Designing a minibinder for a Streptomyces DUF3168 domain-containing protein

The target is a DUF3168 domain-containing protein from Streptomyces: MRIPPAPPRPPDQTSPAEKAAISAQAAVREVALPMEEALSDADHAVVISLVAALPLVGGFPPRAPLVQVAQSAASPDDVAGVRPIKPLSRWHQEVRWAVDSMTSGRSAVPADVLSGGVSDGLEALVAAIEQRLGVVRIAAEIDLSHDGAYSAAWRKDFLLVTWSHVAVLALTVDD

The starting binder: RKKLYRLYQLLSFLKTVKKSIDPEERKYQKSIAKKWAKSIFDDEDELDEIEDIVDNIDDISDEEIDEFYRRIRDRR

Here is the predicted structure of the unmutated complex.
């Protein structure tokens, strides 16, 4: 008795590097939810997300994947182009300062918003990224160009390069 | 309020949920997506719509996810 071959539904074709990227995005999403809740209010919507990660071949990013990753990081409505802005020597600290800045200018911020819970979240965020993608070797703040009259009221995007991946951590506040 | 960026990020996450093969990871990821949807949508009909997408994510194409985004964007 001959059984006809099953239709080709390939087994999992996701590479180990792509699996690491998916795992990092999910882990960052989990860590970010309580941080977003603590930092948001009725007038300010905070998003913290690892919006893109692509495998690298070799240890240094080629130009095209950087543009591709940055374009993946933005809303489809917002991006016209990408420019790097600022290399970062201590990216953990720059991210911490950026997160601290997300509540800037608000008339009232509860005293405990910026204390233990957000600080613990920042450490978990770094761990979620580096445990899955590797230690960040090159970091930069990047400028995502847009052609709309309106984008997020505040954003900072961090390009993070490890030995195996290039990724973007996006921080936004809408009001 | 600009909920469209939060929605775009949620829908991008759902595309990664479709790729997950571990049943426990998928179940967890779906629960995260539903919590996230509740922070985006006030309207019960829209919330039901997105929760149906999450529950049936294995049967929904990336193109159908993109069509949902465009419907919400265009409703204003």
């Amino acid at each position: 008795m001959r059984i006809p071959p099953a239709p080709p539904r390939p087994p999992d074709q996701t590479s180990p590097a792509e699996k690491a990227a998916i795992s990092a995005q999910a882990a960052v999403r989990e860590v970010a939810l309580p941080m977003e809740e603590a930092l948001s209010d009725a007038d300010h919507a905070v998003v913290i997300s690892l919006v893109a990660a692509l495998p690298l071949v070799g240890g240094f990013p080629p130009r095209a994947p950087l543009v591709q990753v940055a374009q993946s990081a933005a809303s489809p409505d917002d991006v016209a182009g990408v420019r790097p802005i600022k290399p970062l020597s201590r990216w953990h600290q720059e991210v911490r300062w950026a997160v601290d800045s997300m509540t800037s200018g608000r008339s009232a911020v509860p005293a405990d918003v910026l204390s233990g819970g957000v600080s613990d979240g920042l450490e978990a965020l770094v761990a979620a990224i580096e445990q899955r993608l590797g230690v960040v070797r090159i970091a930069a703040e990047i400028d995502l160009s847009h052609d709309g009259a309106y984008s997020a009221a505040w954003r900072k995007d961090f390009l993070l390069v490890t030995w195996s991946h290039v990724a973007v951590l996006a921080l936004t506040v809408d009001d | 309020r600009k909920k469209l960026y939060r929605l775009y990020q949620l829908l991008s996450f759902l595309k990664t949920v479709k790729k997950s093969i571990d049943p426990e990871e998928r179940k967890y990821q779906k629960s995260i997506a539903k919590k996230w949807a509740k922070s985006i949508f006030d309207d019960e009909d829209e919330l039901d719509e997105i929760e149906d997408i999450v529950d049936n994510i294995d049967d929904i194409s990336d193109e159908e996810i993109d069509e949902f985004y465009r419907r919400i964007r265009d409703r204003r």

All structures and binding effects here are model predictions, and experiments might show otherwise.

1. What does W36→F do in the binder's second helix? It is expected to enhance affinity greatly, and becomes the best design so far. The starting binder has no reliable placement on the target, whereas F36 settles against target R29 and L33. The smaller ring probably fits this helical surface better.

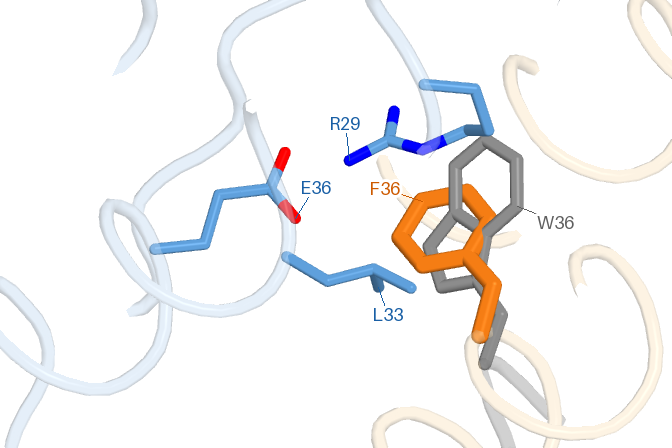
W36→F near target R29, L33 and E36, with the old side chain gray, the new one orange and target residues blue. Dashes in these pictures mark polar contacts in a single prediction; the discussion ignores those that don't recur across predictions.

2. How does Y5→R/Y28→F, in the first and second helices, compare? Predicted affinity is about unchanged, so neither mutation is kept. Binder Y5 lies against target V47, Y150 and T172. Arginine gives up Y150 and forms salt bridges with target D77 and D174, but also approaches the positive R155. Binder F28 still touches target E30, without tyrosine's hydrogen bond. Gains and losses may cancel.

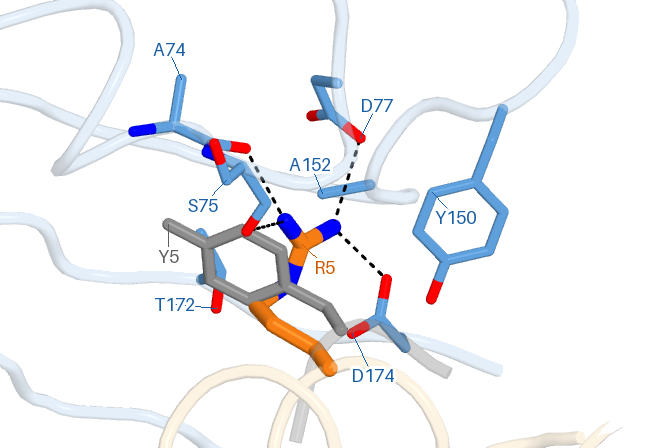
Y5→R with target A74, D77, T172 and D174.

3. What about K2→D/R6→L/Y8→F, near the binder's N-terminus? The trio is expected to reduce affinity sharply and is dropped. Beforehand, binder K2 hydrogen-bonds to the backbone of target A42, R6 to target S40 and V46, and Y8 to the backbone of target A74. Afterward, no dependable binding arrangement emerges. The new side chains cannot donate those bonds, and D2 might be repelled by target D175, but the blame cannot be apportioned.

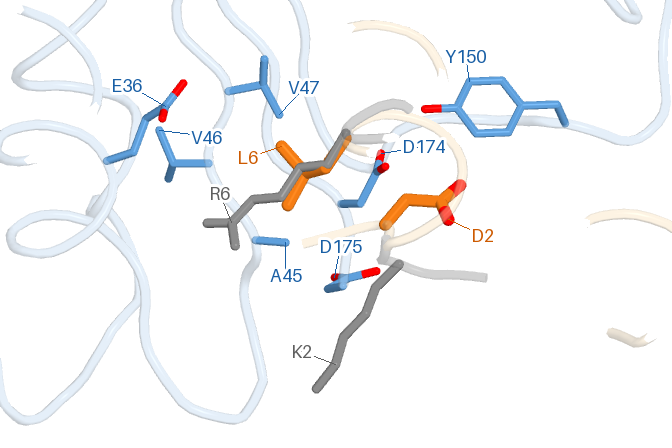
R6→L and K2→D, laid onto the earlier design's pose, near target A45, V46, V47 and D175.

4. Is the second helix better with Q29→K/I32→M? A large drop in affinity is predicted, and the pair is discarded. Binder Q29 had rested on target A26, and I32 on target R29 and E30, but the variant's placement is uncertain. Either the added charge or the loss of isoleucine's branched shape could be responsible.

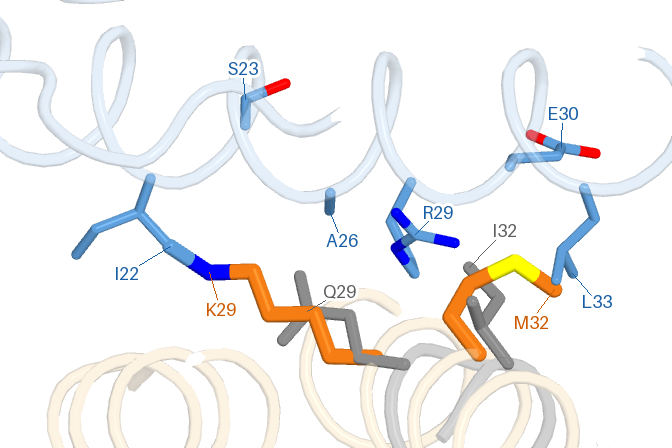
I32→M and Q29→K near target A26, R29 and E30.

5. What follows from F13→L in the first helix? This single mutation is expected to reduce affinity greatly, so F13 stays. The binder's phenylalanine spans target A26 and R29, while leucine reaches only R29. Both are hydrophobic, which suggests that the ring's breadth matters.

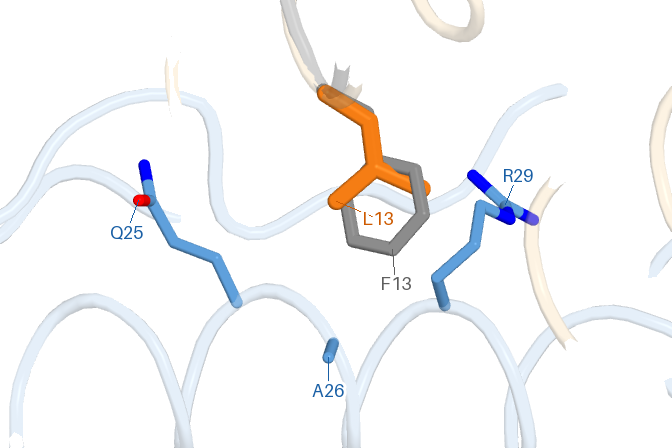
F13→L beside target Q25, A26 and R29.

6. Where does R1→S/R6→A/T16→L, at the N-terminus and in the first helix, lead? It is expected to enhance affinity, and all three mutations carry forward. Binder S1 and the backbone of A6 hydrogen-bond to target D174, while R6's bonds to target S40 and V46 disappear. Binder T16 touched only target I22, but the larger, nonpolar leucine also covers Q25 and A26. That wider coverage may help, though no mutation is tested alone.

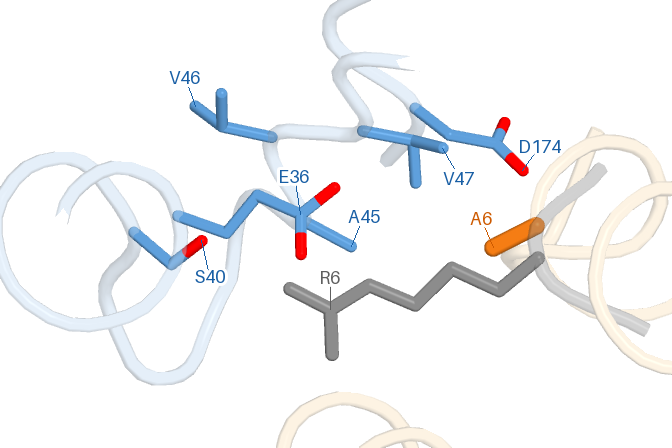
R6→A near target S40, A45, V46, V47 and D174.

7. How does the binder fare with F36→Q/Y69→W, in its second and fourth helices? Modelled affinity falls steeply, and both are rejected. Binder F36 touches target R29, L33 and V47, of which the polar glutamine retains only L33. Binder Y69 contacts target P76 and hydrogen-bonds to D77, whereas tryptophan meets Y150 instead. With two sites disturbed, either could account for the fall.

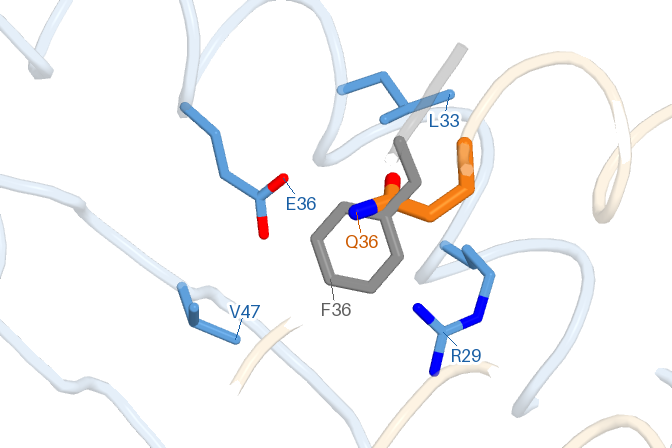
F36→Q with target R29, L33, E36 and V47.

8. What comes of Q29→M/S39→Q in the second helix? The pair is expected to enhance affinity and joins the best design so far. Binder M29 keeps glutamine's contact with target A26 and adds the hydrophobic I22. Binder S39 only grazed target L33, while the longer glutamine lies against it and hydrogen-bonds to target E36. Both extend the interface, so either may contribute.

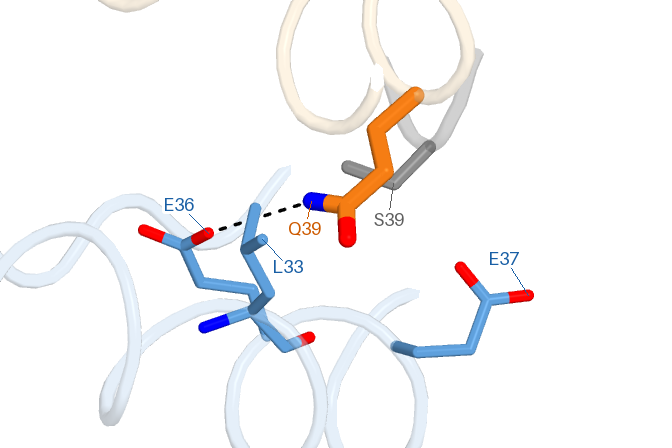
S39→Q beside target L33, E36 and E37.

9. And K3→L/L16→P, in the N-terminal loop and first helix? Affinity is expected to be much reduced, so neither is retained. Binder K3 had touched target A45, and L16 target I22 and Q25, but the variant finds no convincing position. Proline lacks the backbone NH that a helix relies on, making it the likelier culprit.

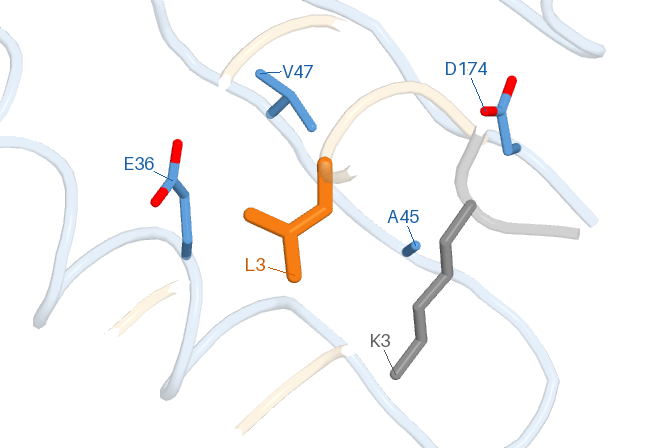
K3→L, laid onto the earlier design's pose, near target A45, V47 and D174.

10. Does L4→I/Q39→A/R73→Y, spread over three helices, make a difference? Computed affinity hardly moves, and the set is left behind. Binder I4 picks up target Y150, where leucine only brushed D174. Binder A39 loses target L33 and E36, and Y73 loses arginine's salt bridge to target D77. Those contacts may be dispensable, or the gain at position 4 may offset them.

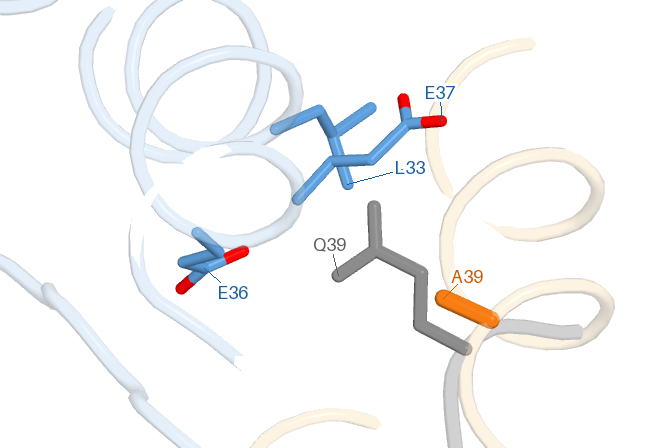
Q39→A near target L33, E36 and E37.

11. What does K3→Q do in the N-terminal loop? It is expected to leave affinity about the same, and K3 remains. Glutamine loses the contact with target A45, while binder K2 gains contacts with target D174 and D175. This end of the binder seems able to rearrange at little cost.

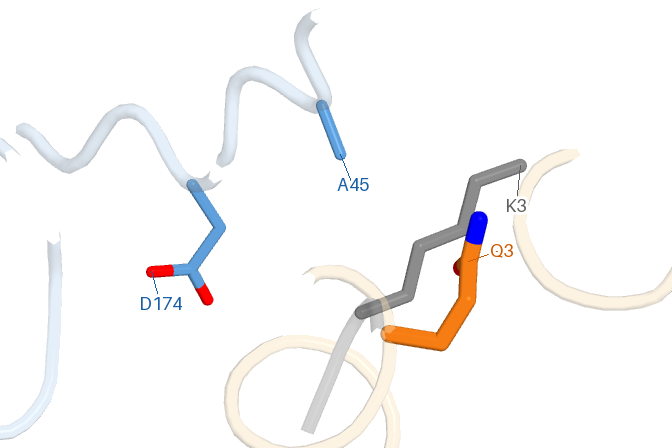
K3→Q with target A45 and D174.

12. How does the first helix take L4→F/Q9→H? No real change in affinity is predicted, so the pair is set aside. Binder F4, like leucine, merely skims target D174. Binder H9 keeps glutamine's contacts with target V47 and S49 and adds V51. Meanwhile, binder Y5 trades target V47 for a hydrogen bond to R155, and binder Y69 leaves target P76. The contacts appear redistributed without net benefit.

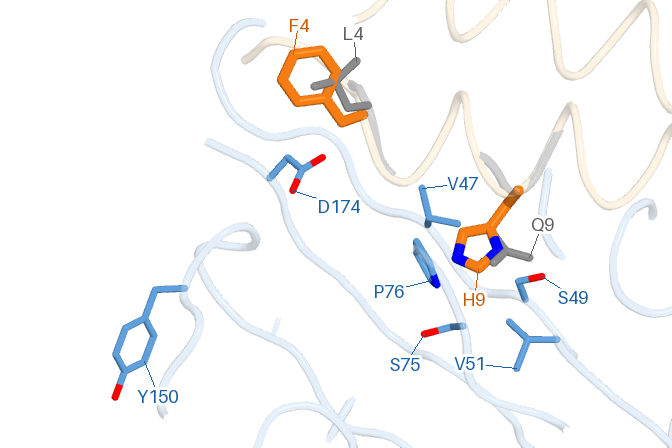
Q9→H and L4→F near target V47, S49, V51 and D174.

13. What happens with L16→F/E25→A, in the first and second helices? These mutations are expected to reduce affinity substantially and go no further. Binder L16 had fitted against target I22 and Q25, while E25 made only glancing contact with target I22 and S23. The variant cannot be placed with confidence. Phenylalanine may be too bulky here, though losing E25 could also matter.

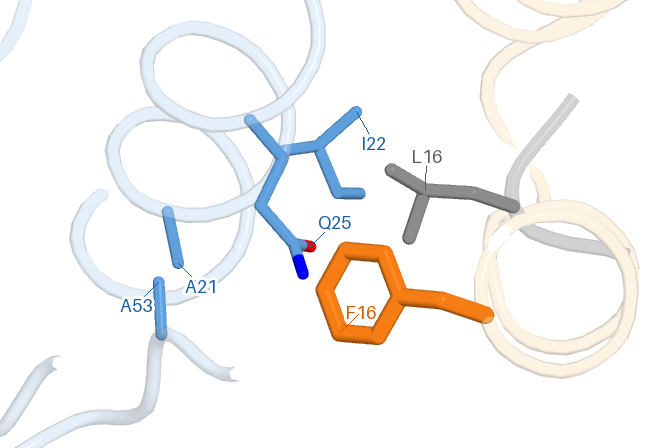
L16→F near target A21, I22, Q25 and A53.

14. What is the effect of Y8→F alone in the first helix? Predicted affinity holds roughly steady, and Y8 is kept. Without the hydroxyl, the binder loses hydrogen bonds to the backbone of target S72 and A74, along with contact to S75, yet the ring stays on target P76. Those bonds apparently add little, so this mutation alone probably does not explain trial 3.

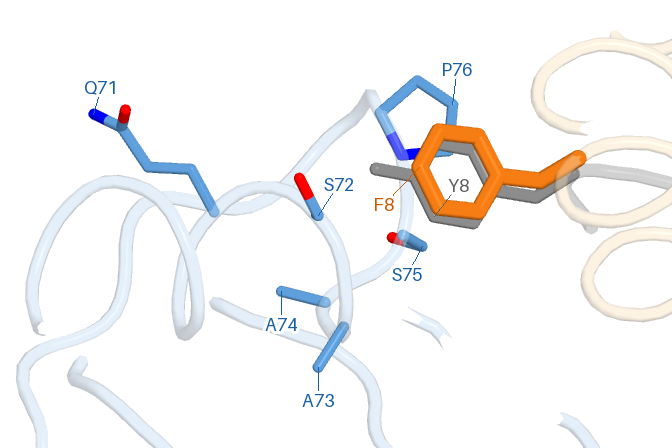
Y8→F beside target S72, A74, S75 and P76.

15. What if the mutations are A6→L/Y8→F/Q39→S, across the first two helices? A large reduction in affinity is expected, and the best design so far stands. Binder L6 only grazes target A45 and V47, gaining little over alanine. Binder F8 now loses even target P76, and S39 lets go of target L33 and E36. Since Y8→F alone is tolerated and earlier designs carry S39, suspicion falls on L6, also present in trial 3. Both variants include F8, however, so the combination may be the cause.

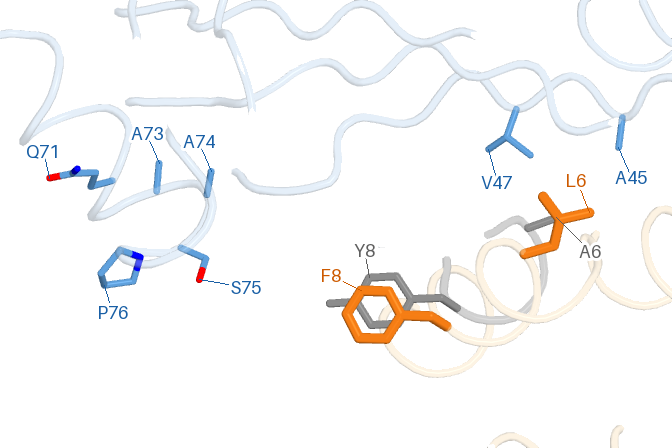
Y8→F and A6→L near target A45, V47, A74 and P76.

The best design overall comes from trial 8. It carries R1→S/R6→A/T16→L/Q29→M/W36→F/S39→Q and is predicted to bind far better than the start, with a confidently modelled interface: SKKLYALYQLLSFLKLVKKSIDPEERKYMKSIAKKFAKQIFDDEDELDEIEDIVDNIDDISDEEIDEFYRRIRDRR

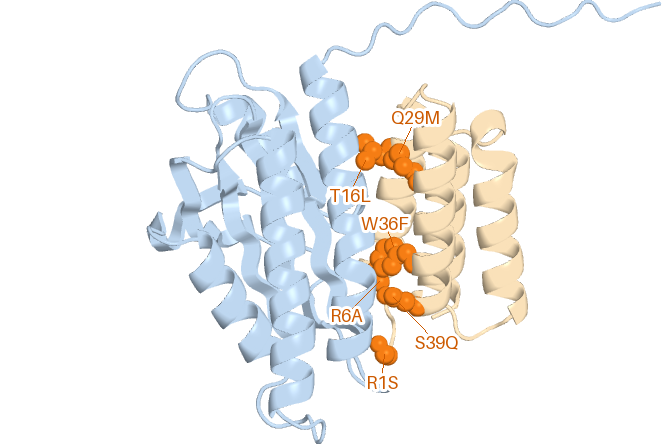
The whole final complex, with the target pale blue, the binder pale orange and side chains that differ from the start as orange spheres.

The predictions favor a binder that covers the target's helical surface from I22 to L33 with well-sized nonpolar side chains. The firmest evidence is for phenylalanine at binder position 13, against target A26 and R29, and at 36, against target R29 and L33. Binder L16, M29 and I32 fill out that surface, and Q39 adds a hydrogen bond to target E36, although these are only varied alongside other mutations.

Binder Y5 and Q9 cover the target strand at V47, and an aromatic ring at binder position 8 rests on target P76, with its hydroxyl apparently optional. Binder Y69 and R73 reach target P76 and D77, but the salt bridge is not shown to be essential. Binder positions 3 and 4 look permissive.

The predictions argue most directly against leucine at binder position 13 and tryptophan at 36. More tentatively, they disfavor leucine at 6, proline or phenylalanine at 16, lysine at 29, methionine at 32 and glutamine at 36.